# Mutating a nanobody against a bacterial Smr domain-containing protein

Target, a bacterial Smr domain-containing protein: MDPVIIPIDGVLDLHTFAPGELKDLMHDYIDACLEAGIHDLRIIHGKGSGVMRARVRSLLKKDPRVAAVEDAPADAGGWGATLVRLNRT

Starting nanobody, numbered sequentially along its chain: DVQLVESGGGLVQAGGSLRLSCAASGFTVSKYNMYWGRQAPGKGREWVSGINRTRTVKYYASSVKGRFTISRDNAKNTLYLQMNNLKPEDTALYYCATKFRRPDNPYATITYWGQGTQVTVSS

This is the structural model for those sequences.
Amino acid sequence: MDPVIIPIDGVLDLHTFAPGELKDLMHDYIDACLEAGIHDLRIIHGKGSGVMRARVRSLLKKDPRVAAVEDAPADAGGWGATLVRLNRT
Amino acid sequence: DVQLVESGGGLVQAGGSLRLSCAASGFTVSKYNMYWGRQAPGKGREWVSGINRTRTVKYYASSVKGRFTISRDNAKNTLYLQMNNLKPEDTALYYCATKFRRPDNPYATITYWGQGTQVTVSS
Repeated sequence: MDPVIIPIDGVLDLHTFAPGELKDLMHDYIDACLEAGIHDLRIIHGKGSGVMRARVRSLLKKDPRVAAVEDAPADAGGWGATLVRLNRT
Repeated sequence: DVQLVESGGGLVQAGGSLRLSCAASGFTVSKYNMYWGRQAPGKGREWVSGINRTRTVKYYASSVKGRFTISRDNAKNTLYLQMNNLKPEDTALYYCATKFRRPDNPYATITYWGQGTQVTVSS
């Protein structure tokens, strides 16, 4: 299988990843965004049963680099996405 | 002791190619995410590329996407950066890096950088 290429543009689509992959993936993505000067993120996890959403939000709330976690408005993915504001350093 | 030793830099004409190597010792590269960064004269260090420990995900800065390819040889404990279609703007000291999670806070990390290898792209 070819590796997944993830652009560092503030939008992270998690549809193809298992819950066990999320901690390291999100940690690395947030680091890359901060190094690129991107502090407003949209994490796309899908609506499904809510398992991915709950996992994503739990990880974000524990992460000291995260300033705020918000629901996305309907035009940004609604329940299928989470908005994140990172601490500026 | 953890060591990261970069090599493969040099002087190259614009449009040319170079392959950088980062030999790691003191840890197993397949168990850690690995990164390349660079620092141009008069600028701060910037992130260039990353690869996760299982090699299933690769990340690239927008300025190098499509031209640079990160890879890793687990048997040689070595990280690579293939740089194609080089531009004068790519002139920089290139560093490899890894991150270790802090034992007192698994959501915090410490970054170890190598000493760097110089890449100079002439027009």

All structures and outcomes here are computed predictions, and no binding has been measured.

## R55G and K58A

Together, R55G and K58A in CDR2 give a predicted gain, and this mutant becomes the running best. The starting nanobody cannot be placed reliably on the target. In the mutant, A58 rests against target P3 and forms backbone hydrogen bonds with target V4 and I6, while G55 grazes P3. Removing two long, charged side chains probably lets CDR2 approach the target strand closely enough to pair with it.

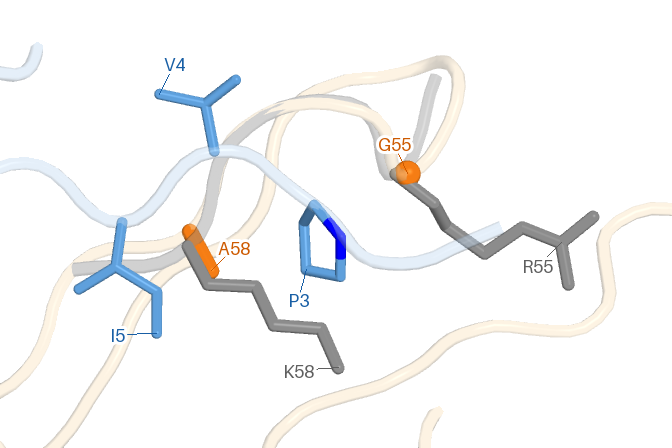
K58A and R55G beside target P3, V4 and I5, with old side chains gray, new ones orange and target residues blue. In every panel, a dashed line is a polar contact in that particular model; only those that persist from model to model count as bonds in the text.

## N33S, T54V, V57T and A58I

Predicted binding is reduced by N33S, T54V, V57T and A58I. In the running best, N33 hydrogen-bonds to target D28, V57 lies against target I6 and F17, and A58 pairs with the strand; T54 has no stable partner. The mutant has no dependable pose, so the cause is unclear, although threonine may be too polar for the surface beside position 57.

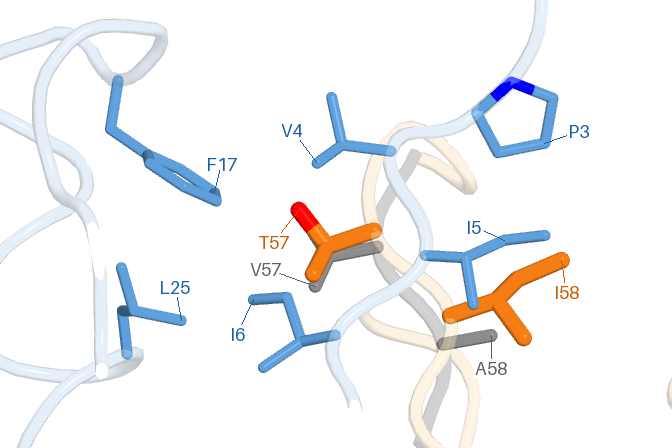
A58I and V57T with target P3, V4, I6 and F17.

## Y59M and P106E

Y59M and P106E bring a large predicted gain, and both are carried forward. In CDR3, P106 makes no lasting contact, whereas E106 forms a salt bridge with target K23 and a backbone-mediated hydrogen bond with target H27. M59 keeps the tyrosine's contacts with target I6, I8, D28 and Y29, but not L25.

Elsewhere, binder Y60 gains backbone hydrogen bonds with target I6 and I8, binder K65 meets target P7, and binder Y107 leaves target K62. The new charge pair and longer strand pairing may both contribute.

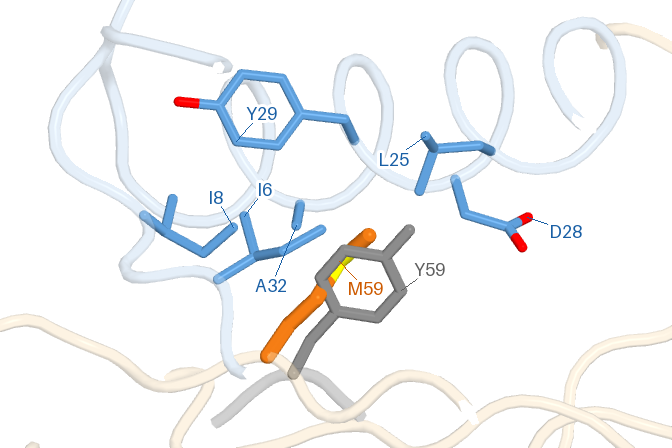
Y59M among target I6, I8, L25, D28 and Y29.

## Y35K, T56F, M59N and Y107M

Combining Y35K, T56F, M59N and Y107M causes a large predicted loss, and no reliable complex emerges. Asparagine is probably a poor substitute for M59 against hydrophobic target I6 and I8. Methionine also lacks the ring that Y107 lays against target H27, D63, P64 and R65. The four effects cannot be separated.

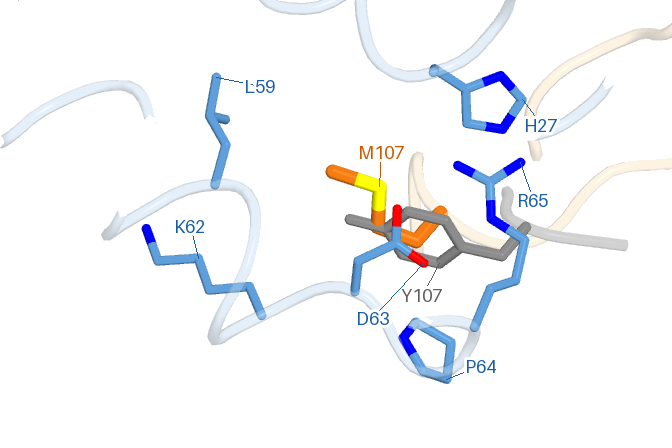
Y107M near target H27, D63, P64 and R65.

## T56Y and A58E

With T56Y and A58E, predicted binding is sharply reduced. Both positions keep their backbone hydrogen bonds, Y56 adds packing with target V4 and F17, and E58 reaches target I5. These added contacts do not explain the loss, but holding a charged glutamate against nonpolar target P3 and I5 may be costly.

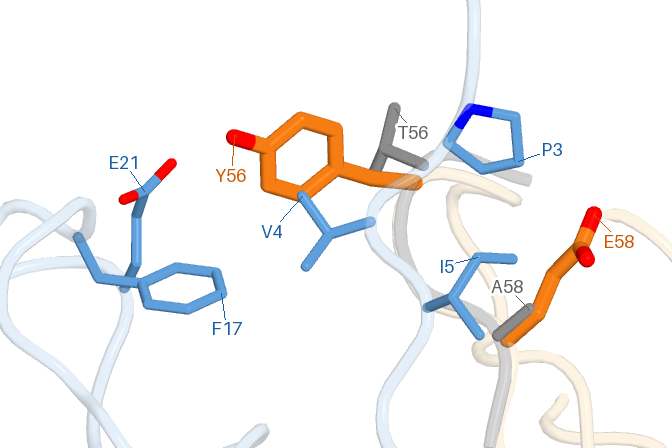
A58E and T56Y alongside target P3, V4, I5 and F17.

## G55W and R101Y

The G55W and R101Y mutant shows a predicted loss. W55 covers target P3 more fully than glycine does, but Y101 trades the arginine's salt bridges to target D24 and D28 for a hydrogen bond and packing with D24. Binder K99 also loses its salt bridge to target E35. New hydrogen bonds from binder Y35 and W47 apparently cannot replace charge pairing along this acidic helix.

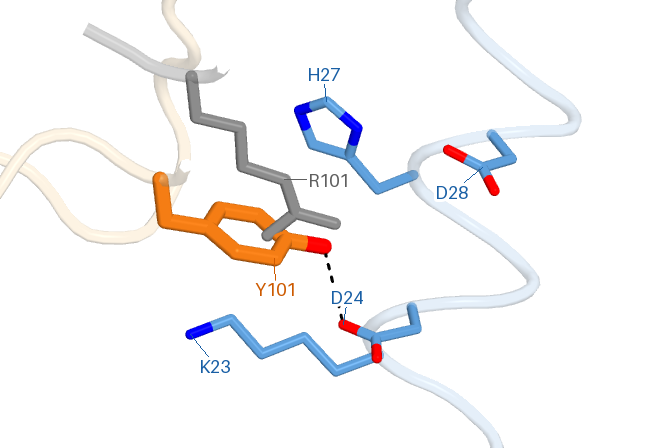
R101Y facing target K23, D24, H27 and D28.

## V29F, R53H, V57L and M59Y

Predicted binding is improved by V29F, R53H, V57L and M59Y, and all four enter the running best. L57 keeps the valine's contacts with target I6 and F17 and adds V4, suggesting that leucine fills this hydrophobic patch better. The restored Y59 touches target I6, I8 and L25, giving up the methionine's contacts with D28 and Y29.

H53 loses the arginine's salt bridge to target D24, and position 29 has no steady contact before or after. Leucine is a plausible source of the gain, but its effect is not isolated.

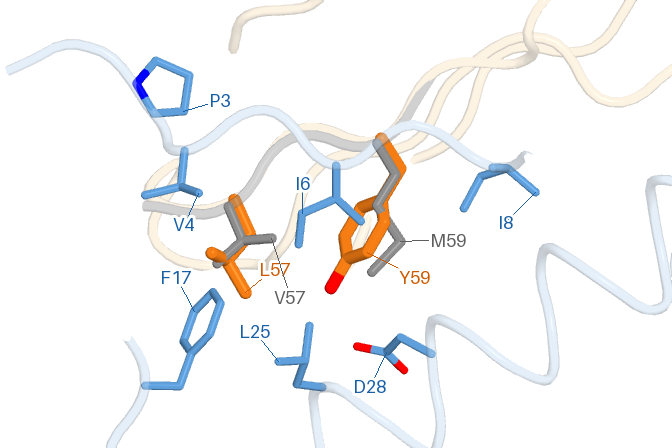
M59Y and V57L with target V4, I6, I8, F17 and L25.

## N33V and E106D

N33V with E106D produces a predicted loss. The shorter D106 retains the glutamate's bonds with target K23 and H27. V33, however, has no polar side chain to hydrogen-bond with target D28 and only brushes it, making this the likelier cause.

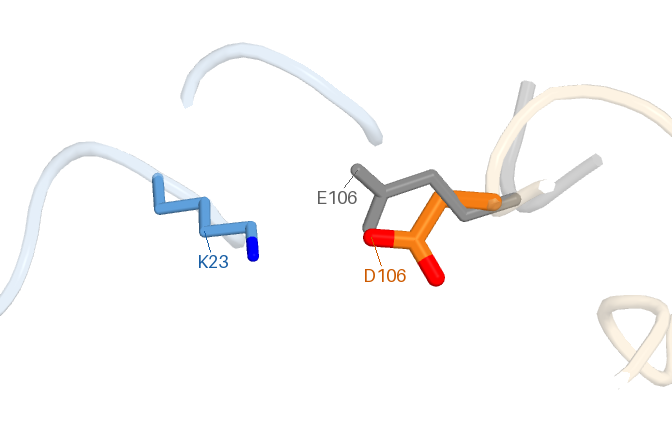
E106D beside target K23.

## N33Y and T56I

Introducing N33Y and T56I greatly reduces predicted binding and leaves the nanobody's placement uncertain. Tyrosine may be too large for the site where N33 bonds to target D28. T56 bonds to target V4 through its backbone, so that contact alone says little about the effect of isoleucine.

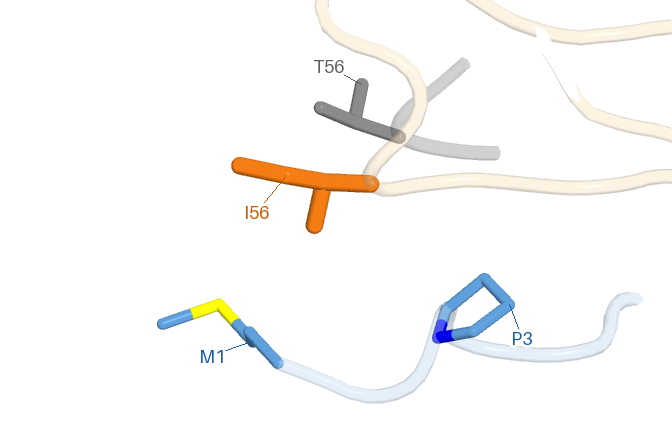
T56I near target M1 and P3.

## T56D, L57I, A58T and E106D

For T56D, L57I, A58T and E106D, the predicted loss is large, and no trustworthy pose remains. Three consecutive residues along the target strand change at once. Isoleucine and threonine branch close to the backbone and may hinder the fit against target V4 and I6. E106D seems less suspect, since it keeps its contacts when paired with N33V.

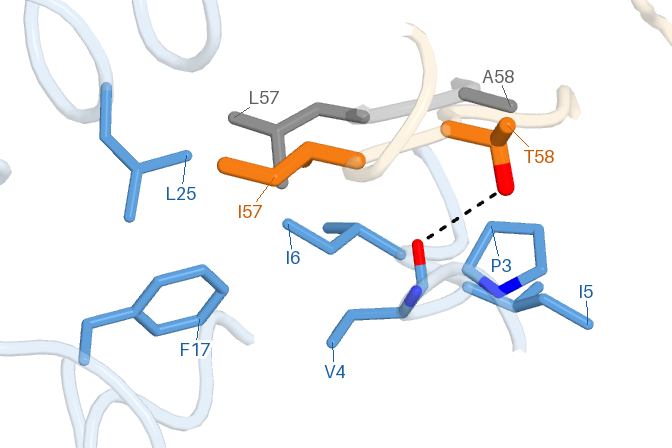
L57I and A58T with target P3, V4, I6 and F17.

## Y35F and G55A

Y35F and G55A reduce predicted binding. Without the hydroxyl, position 35 loses its faint contact with target D28, while A55 skims target P3 just as glycine does. Such small differences do not readily explain the result; the loop may need glycine's backbone flexibility.

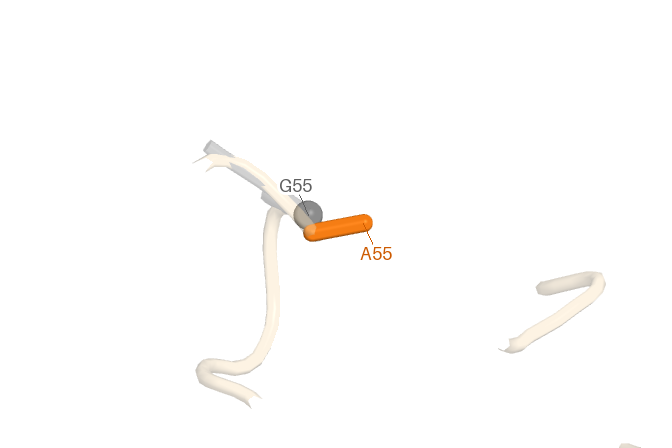
G55A, with no target residue near enough to be drawn.

## T56V and R101Q

The pair T56V and R101Q leads to a large predicted loss, with no well-defined complex. In the running best, R101 forms salt bridges with target D24 and D28 and hydrogen-bonds to target H27. Neutral glutamine cannot supply that charge, a likely handicap, though removing the hydroxyl of T56 could also matter.

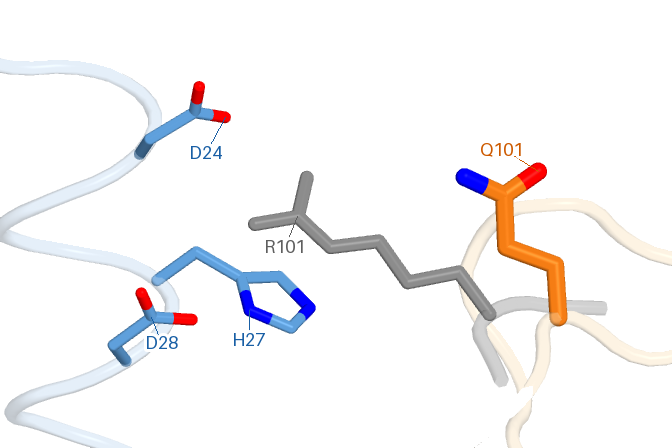
R101Q laid onto the running best's pose, beside target D24, H27 and D28.

## A58H and R101Y

Predicted binding falls steeply with A58H and R101Y. Y101 touches target K23 and hydrogen-bonds to target D24, but the arginine's salt bridges are gone. H58 retains the alanine's backbone bonds, yet binder Y60 loses its bonds to target I6 and I8, and binder K65 leaves target P7. The bulkier histidine may pry that end of the pairing apart.

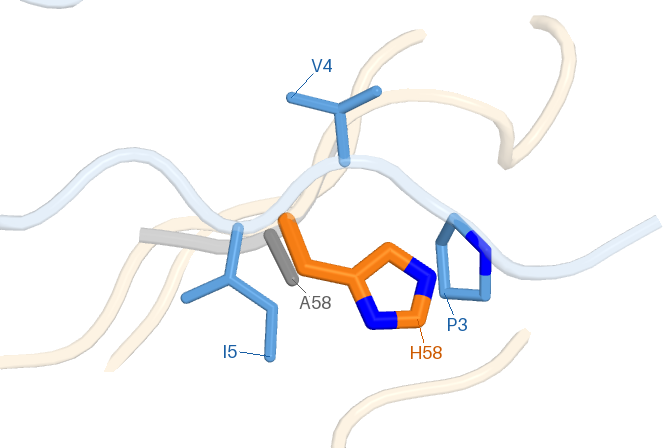
A58H next to target P3, V4 and I5.

## A58V and R101S

A58V and R101S result in a large predicted loss. Short, neutral S101 keeps none of the arginine's contacts. V58 adds a contact with target I5, but the backbone bonds of binder Y60 and the packing of binder K65 again disappear. This recurrence suggests that extra bulk at 58, loss of R101, or both shift the nanobody on the target.

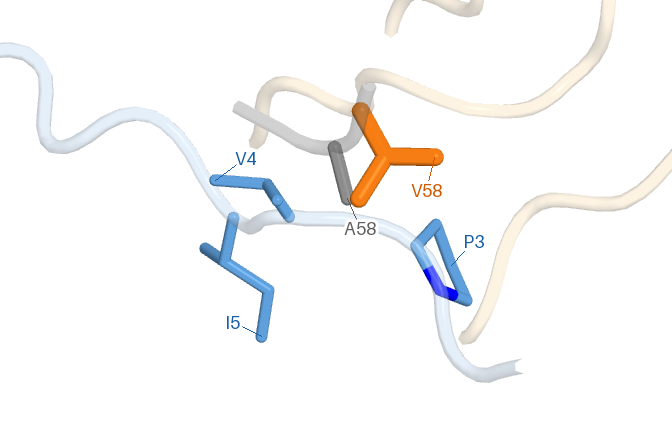
A58V next to target P3, V4 and I5.

## A58K and E106P

Restoring two starting residues through A58K and E106P strongly reduces predicted binding. P106 gives up the salt bridge to target K23 and the hydrogen bond to target H27, which it now only grazes. K58 keeps the backbone bonds but sets a charged side chain beside nonpolar target P3 and I5. Either change could be costly.

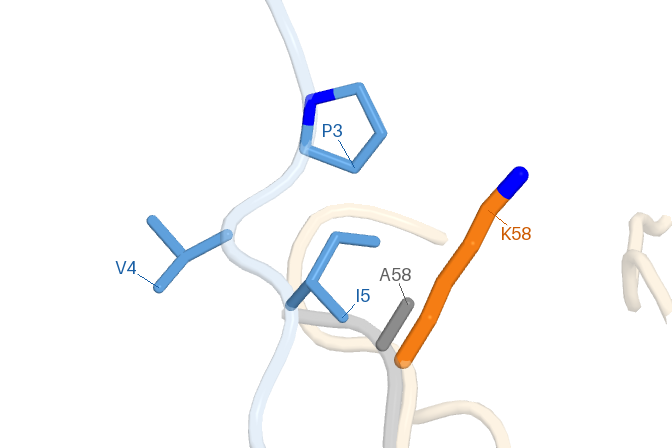
A58K next to target P3, V4 and I5.

## N33S and G55R

With N33S and G55R comes a large predicted loss. S33 loses the hydrogen bond to target D28, presumably because it is too short. R55 makes only glancing contact with target M1 and P3, apparently offering little in return for glycine's flexibility.

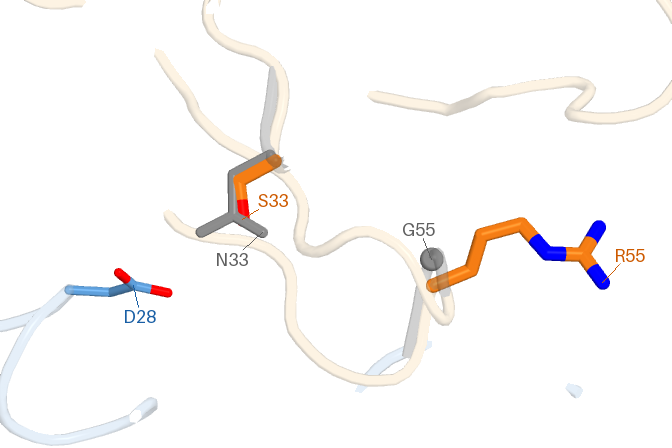
N33S and G55R, shown with target D28.

## What the predictions favor

The best design overall carries V29F, R53H, R55G, V57L, K58A and P106E, with position 59 back at tyrosine. It has a confidently modelled interface and a large predicted gain over the start.

Final nanobody: DVQLVESGGGLVQAGGSLRLSCAASGFTFSKYNMYWGRQAPGKGREWVSGINHTGTLAYYASSVKGRFTISRDNAKNTLYLQMNNLKPEDTALYYCATKFRRPDNEYATITYWGQGTQVTVSS

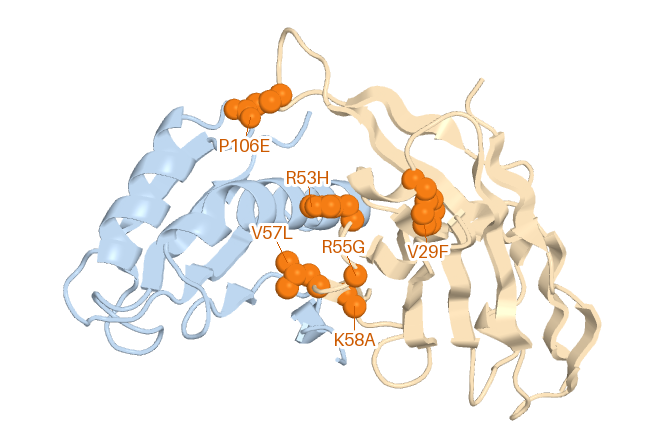
The final complex, with the target pale blue, the binder pale orange and side chains that differ from the start as orange spheres.

Because every mutant combines mutations, the preferences of single positions are inferences. The predictions favor a binder that pairs its backbone with target V4, I6 and I8 through positions 56, 58 and 60. This works best with glycine at 55, threonine at 56 and a small alanine at 58. Hydrophobic side chains cover the adjoining surface: leucine at 57, tyrosine or methionine at 59, and framework W47.

Against the target's helical face, the predictions favor complementary charges. Binder R101 pairs with target D24 and D28, binder K99 with target D31 and E35, and binder E106 with target K23. Binder N33 adds a hydrogen bond to target D28, and the aromatic Y107 spans target H27 and the D63 to R65 loop.

The changes to avoid are larger or charged residues at 58, neutral residues at 101, proline at 106, and replacements of N33, G55 or T56. Extra packing is not expected to repay lost salt bridges or shortened strand pairing.